Substitutions in a minibinder against a decapod MD-2-related lipid-recognition protein

The target was an MD-2-related lipid-recognition domain-containing protein from Decapoda.

Target sequence: MRGFFLVLLCWAAADASTLFQDCGSVGSDVELNVEGCTMPPCQLKRGEVVDVNFKFTSSKDSTGLEIEALANIGGIEFPWVGIDTNGCHYTSCPISAGSHVDWTLPVEILNEYPAISVVVTFKLVDDSGSSQACALLPATII

Starting binder sequence: DLERIFERYRRYFRRQFRRNPRRYARAIERFIALFAPSPPHGGGPSPSDFSGWTPEERFDFFMDLMEDLFRRARRA

All structures and binding outcomes here were computational estimates, and none was measured.

Round 1 tested I28A, a predicted downgrade to binding. In the starting design, I28 on the binder's second helix only grazed target I76, yet the alanine variant could not be placed on the target with confidence. So marginal a contact did not readily explain the result, though isoleucine may have helped support the binder's own fold. The starting design remained the parent sequence.

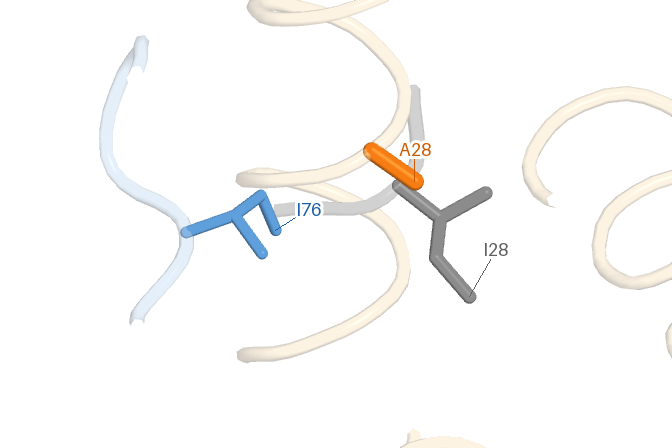
I28A beside target I76, with the old side chain in gray, the new one in orange and the target in blue. In every panel, a dashed line is a polar contact in that particular model; a bond that most other predictions lack is treated as absent in the text.

In round 2, with L2F+F31M+L69S+F70I, the modelled interaction with the target suffered badly. Binder F31 had rested against target I73, G74, I76 and F78, and binder F70 against target F78 and P114. Binder L2 had touched target E112, while binder L69 had brushed target I73. No reliable binding arrangement emerged. Removing aromatic rings from a hydrophobic surface was a plausible cause, but the substitutions could not be judged separately, and none was kept.

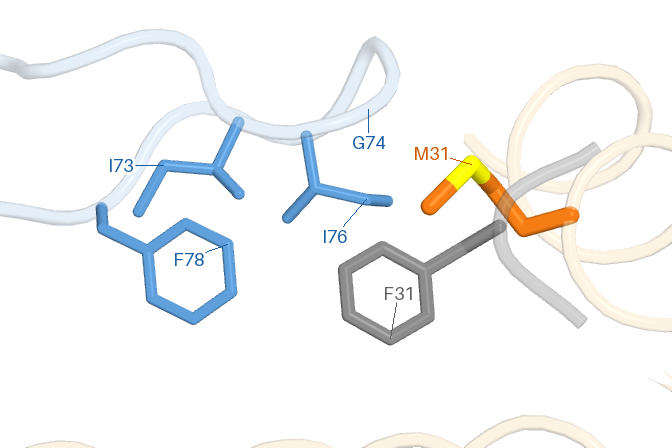
F31M overlaid on the parent's pose, near target I73, G74, I76 and F78.

Round 3 introduced R8F+F13D+I28K+F31Q. According to the prediction, this variant bound far worse than the parent sequence. On the binder's first helix, R8 had lain against target V81, and F13 against target I76, E77 and F78. Aspartate at 13 would bring a negative charge near that glutamate, while lysine at 28 and glutamine at 31 would put polar groups beside target I76. Any of these might have contributed to the loss of a dependable pose. The set was discarded.

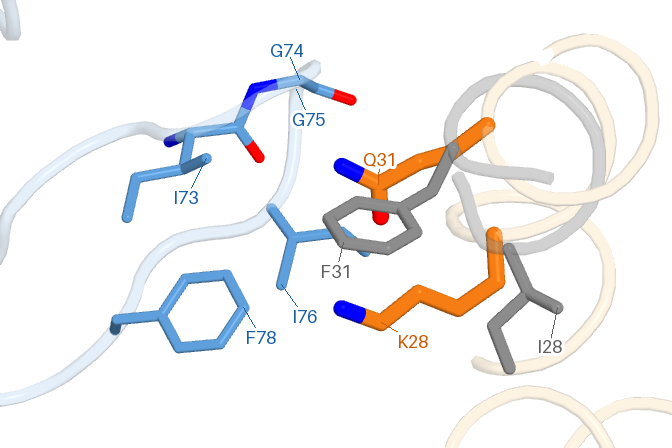
F31Q and I28K overlaid on the parent's pose, near target I73, G74, G75, I76 and F78.

As a result of A73R+R74S in round 4, predicted affinity increased. Near the end of the binder's fourth helix, A73 had packed against target P114 and formed a backbone-to-backbone hydrogen bond with target A115. Arginine preserved both, reached target I116 and added a side-chain hydrogen bond to the A115 backbone. Binder S74 kept the contact that R74 had made with target E112, and the backbones of binder S74 and A76 now hydrogen-bonded to target R46.

The long arginine side chain appeared to suit a site offering both nonpolar surface and exposed backbone, while removing the positive charge at 74 may have eased the approach to target R46. Neither substitution was tested alone, and the pair went forward as the new parent sequence.

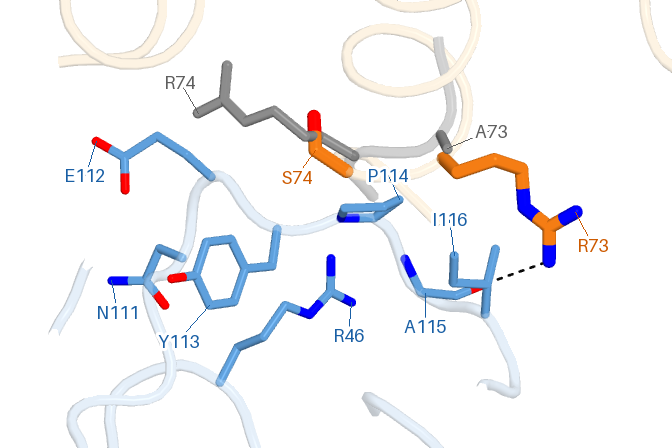
A73R and R74S with target R46 and the stretch from N111 to I116.

In round 5, G43D did not appreciably alter the binder's predicted affinity. Position 43 lay in a binder loop and made no persistent contact with the target as either glycine or aspartate, so the added charge presumably had nothing there to attract or repel. Glycine was retained.

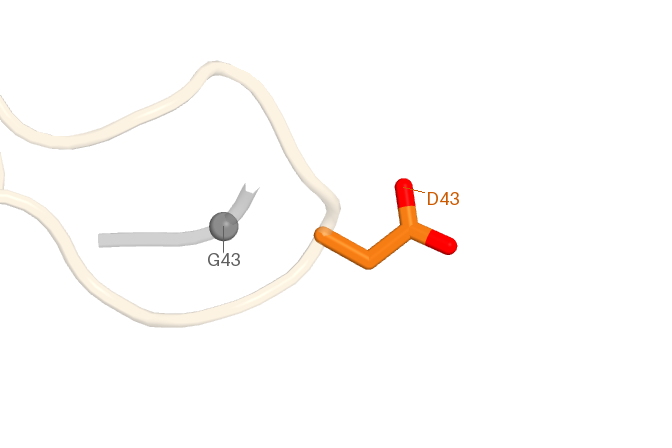
G43D, with the earlier binder overlaid on the new pose and no target residue near enough to show.

Round 6 brought R8W, a predicted upgrade to binding. Binder R8 had packed against target V81 and hydrogen-bonded to its backbone. Tryptophan gave up that bond but covered target P79 as well as V81, suggesting that a broad ring against these nonpolar side chains more than repaid the loss. Elsewhere, binder A27 settled against target I76, and binder F70 lost contact with target F78. W8 entered the parent sequence.

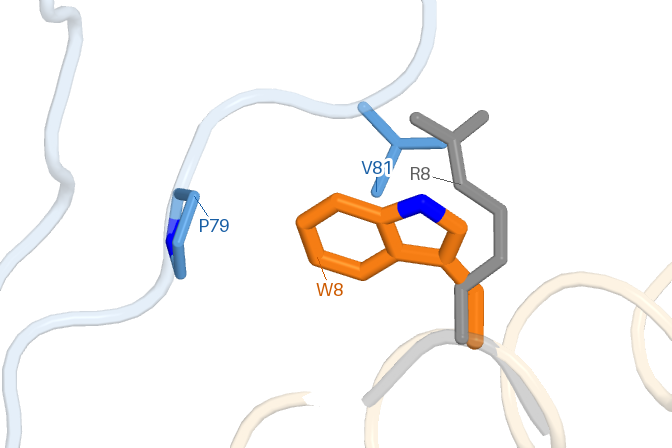
R8W beside target P79 and V81.

With F13I in round 7, the computed interaction suffered severely. Binder F13 had packed against target I76 and F78, whereas the isoleucine variant found no convincing position on the target. Because this was a single substitution, it showed that hydrophobicity alone was not enough here. The shorter, branched side chain probably could not reproduce the reach and flat face of the phenyl ring. F13 stayed.

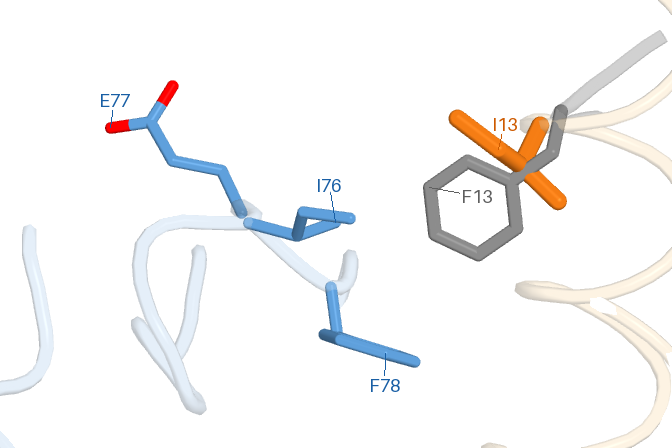
F13I overlaid on the parent's pose, near target I76, E77 and F78.

The round 8 variant, A27V+R73K, was predicted to bind far worse than the parent sequence. Binder A27 had sat against target I76, and binder R73 had engaged target P114, A115 and I116. The variant's placement was too uncertain to show what became of those contacts. Valine branches close to the backbone and is less suited to a helix than alanine, while lysine has fewer hydrogen-bonding options than arginine. This round alone could not separate the effects, and both substitutions were dropped.

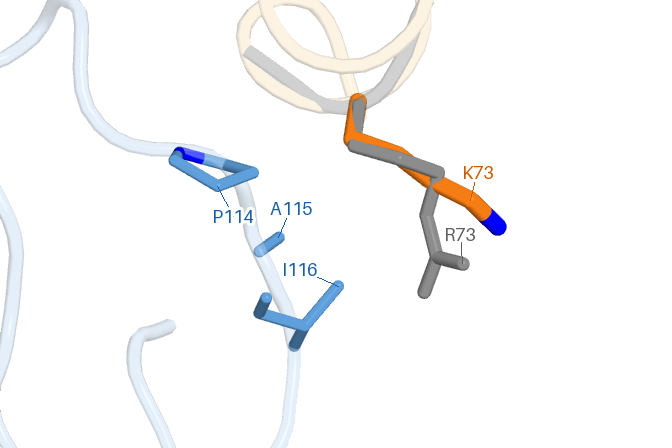
R73K near target P114, A115 and I116.

Following L2K+F13Y in round 9, predicted affinity decreased sharply, and no trustworthy pose remained. Binder L2 had packed against target E112, where a lysine could in principle have formed a salt bridge. Tyrosine kept the ring at binder position 13 but added a hydroxyl, which may have fitted poorly near target I76 and F78. That fitted the earlier sensitivity of F13, although L2K could not be cleared. The parent sequence was unchanged.

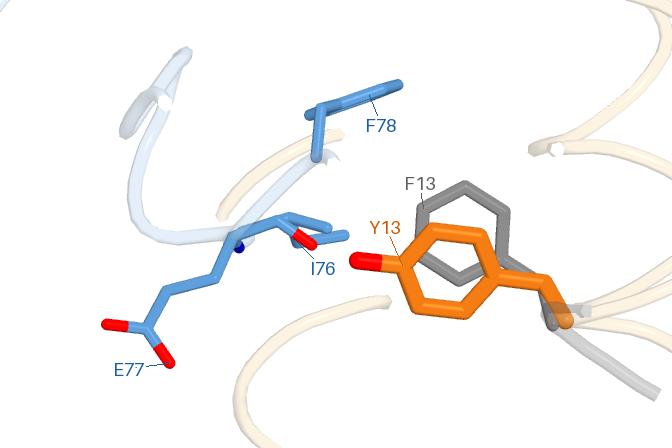
F13Y overlaid on the parent's pose, near target I76, E77 and F78.

In round 10, R73K on its own left the binder's predicted affinity about the same. Like arginine, lysine packed against target P114 and I116 and kept the backbone-to-backbone bond with target A115. It lost the side-chain bond to A115, while its backbone gained one to target R46. The long aliphatic stem common to both residues therefore seemed more important than the tip. The result also pointed to A27V, alone or in combination, as the trouble in round 8. R73 was retained.

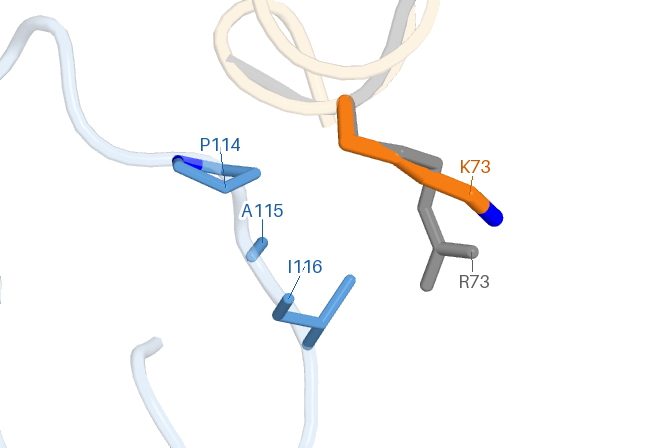
R73K with target P114, A115 and I116.

L2M, in round 11, counted as an upgrade to predicted binding. Methionine at the start of the binder's first helix packed against target E112, just as leucine had. Farther away, binder F70 regained target F78, and binder S74 lost its contact with target E112. The flexible, unbranched side chain may have allowed a small adjustment of the helices, but the local contacts did not explain the gain. M2 was carried forward.

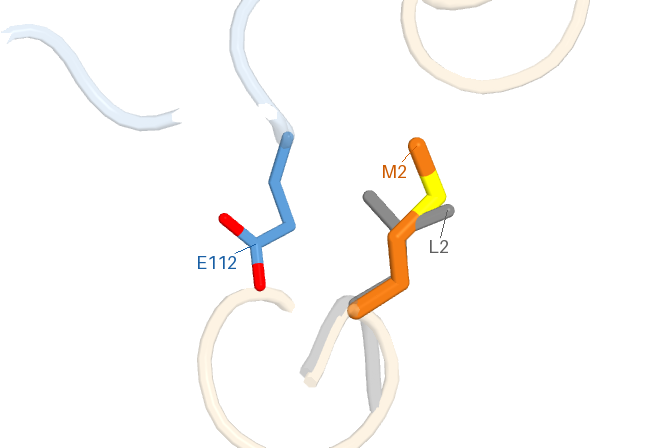
L2M beside target E112.

Round 12 combined I5L+I28L+M66K+R73K, and the modelled interaction suffered heavily. Binder I5 had contacted target E112, binder I28 had skimmed target I76, and binder M66 had packed against target F78. The variant yielded no credible pose. Since R73K had been tolerated alone, suspicion fell on the others, particularly M66K, which would place a charge against a hydrophobic ring. The two leucine substitutions could also have disturbed packing. None was adopted.

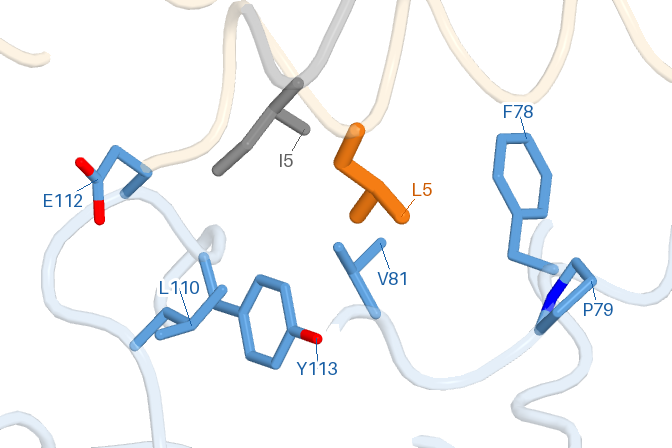
I5L overlaid on the parent's pose, near target F78, P79, V81, L110, E112 and Y113.

In round 13, F70N+R73P was predicted to bind far worse than the parent sequence. Binder F70 had bridged target F78 and P114, a hydrophobic span that a small polar asparagine would be unlikely to fill. Proline at 73 would remove the long side chain lying against target P114 and I116, and could distort the helix where its backbone met target A115. Either might have accounted for the unresolved pose, and both were rejected.

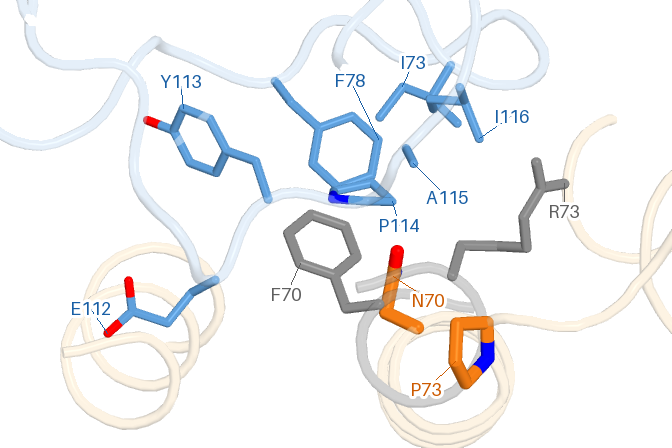
F70N and R73P overlaid on the parent's pose, near target I73, F78 and E112 through I116.

With F13I+A27E in round 14, computed affinity fell steeply. Binder F13 and A27 had both rested on target I76, with F13 also reaching target F78, and the variant could not be positioned reliably. F13I had already produced such a result alone, so little could be learned about glutamate at 27. The parent sequence stood.

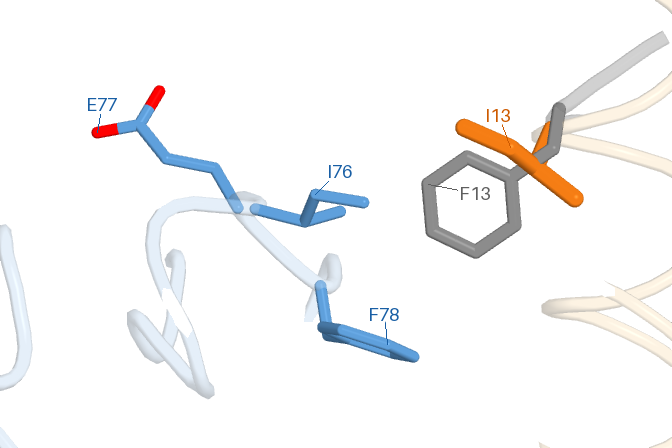
F13I overlaid on the parent's pose, with target I76, E77 and F78.

In round 15, L69F+A76Q increased the binder's predicted affinity. L69 on the binder's fourth helix had made only glancing contact with target I73 and P114. Phenylalanine packed against both and extended to target I116, while binder I5 gained contact with target V81 and binder F70 with target I73. At the binder's C-terminus, Q76 kept the backbone hydrogen bond to target R46 that alanine had made. The contacts suggested that the larger ring filled spare hydrophobic space, though its contribution was not isolated. Both substitutions joined the parent sequence.

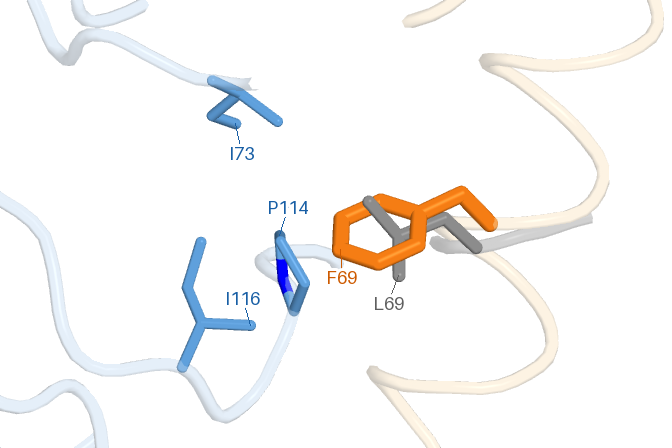
L69F with target I73, P114 and I116.

Round 16 tested D1S+W8H+A27K+D49E, another predicted upgrade to binding. Binder D1 had scarcely touched target E112, whereas S1 hydrogen-bonded to it through the backbone, perhaps helped by the removal of a like charge. Binder K27 kept the packing against target I76 and added a hydrogen bond to the backbone of target G75. Its flexible stem evidently fitted, suggesting that valine's earlier difficulty had been shape rather than size.

Binder H8 only brushed target P79 and V81, so the fuller packing of tryptophan was dispensable in this combination. Position 49, on the binder's third helix, had no lasting target contact before or after. No single substitution could be credited, and all four were kept.

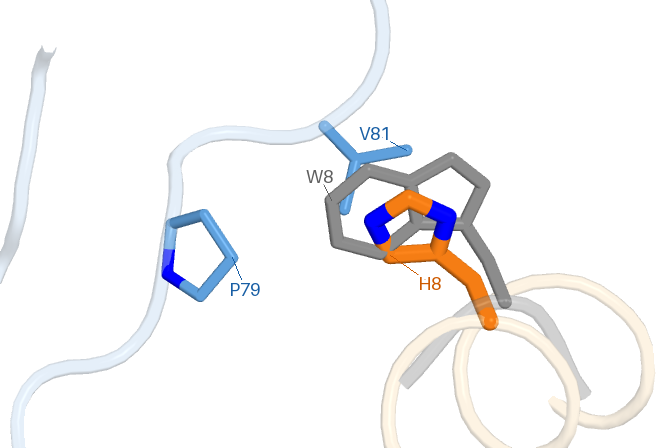
W8H beside target P79 and V81.

The round 16 variant was the best design overall, with a confidently modelled interface and far better predicted binding than the start. It carried D1S+L2M+R8H+A27K+D49E+L69F+A73R+R74S+A76Q.

Final binder sequence: SMERIFEHYRRYFRRQFRRNPRRYARKIERFIALFAPSPPHGGGPSPSEFSGWTPEERFDFFMDLMEDFFRRRSRQ

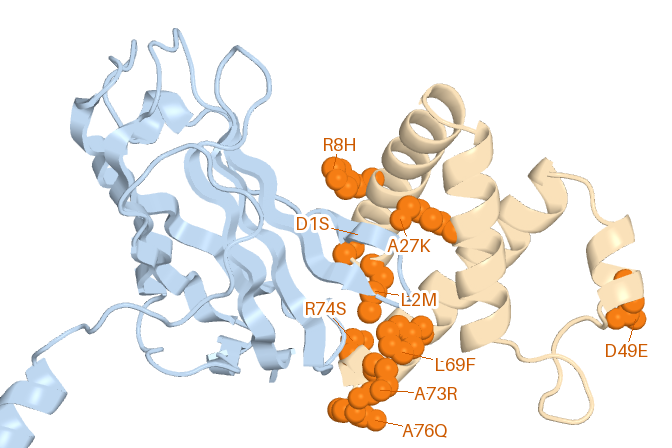
The final complex, with the target in pale blue, the binder in pale orange and side chains that differ from the start as orange spheres.

The predictions favored a hydrophobic, largely aromatic binder face over the target's I73 to V81 segment. Binder F13, F31 and F62 covered target I76 and F78, with M66 and F70 also against F78 and L34 against target G74. Binder Y9 and Y12, never varied, lay against target P79, and Y9 hydrogen-bonded to its backbone. Beside this core, the predictions favored phenylalanine at binder position 69 and a long arginine or lysine at 73, both against target P114 and I116.

At the edges, the favored designs had methionine at binder position 2 near target E112 and lysine at 27 reaching the target G75 backbone, along with binder backbone hydrogen bonds to target R46, E112 and A115. Binder position 8 accepted quite different side chains, and the substitution at 43 made little difference. The clearest things to avoid were replacing F13 with isoleucine and trimming I28 to alanine. On the less direct evidence of combined substitutions, the predictions also disfavored valine at 27, proline at 73, and polar or charged residues at 13, 31, 66 and 70.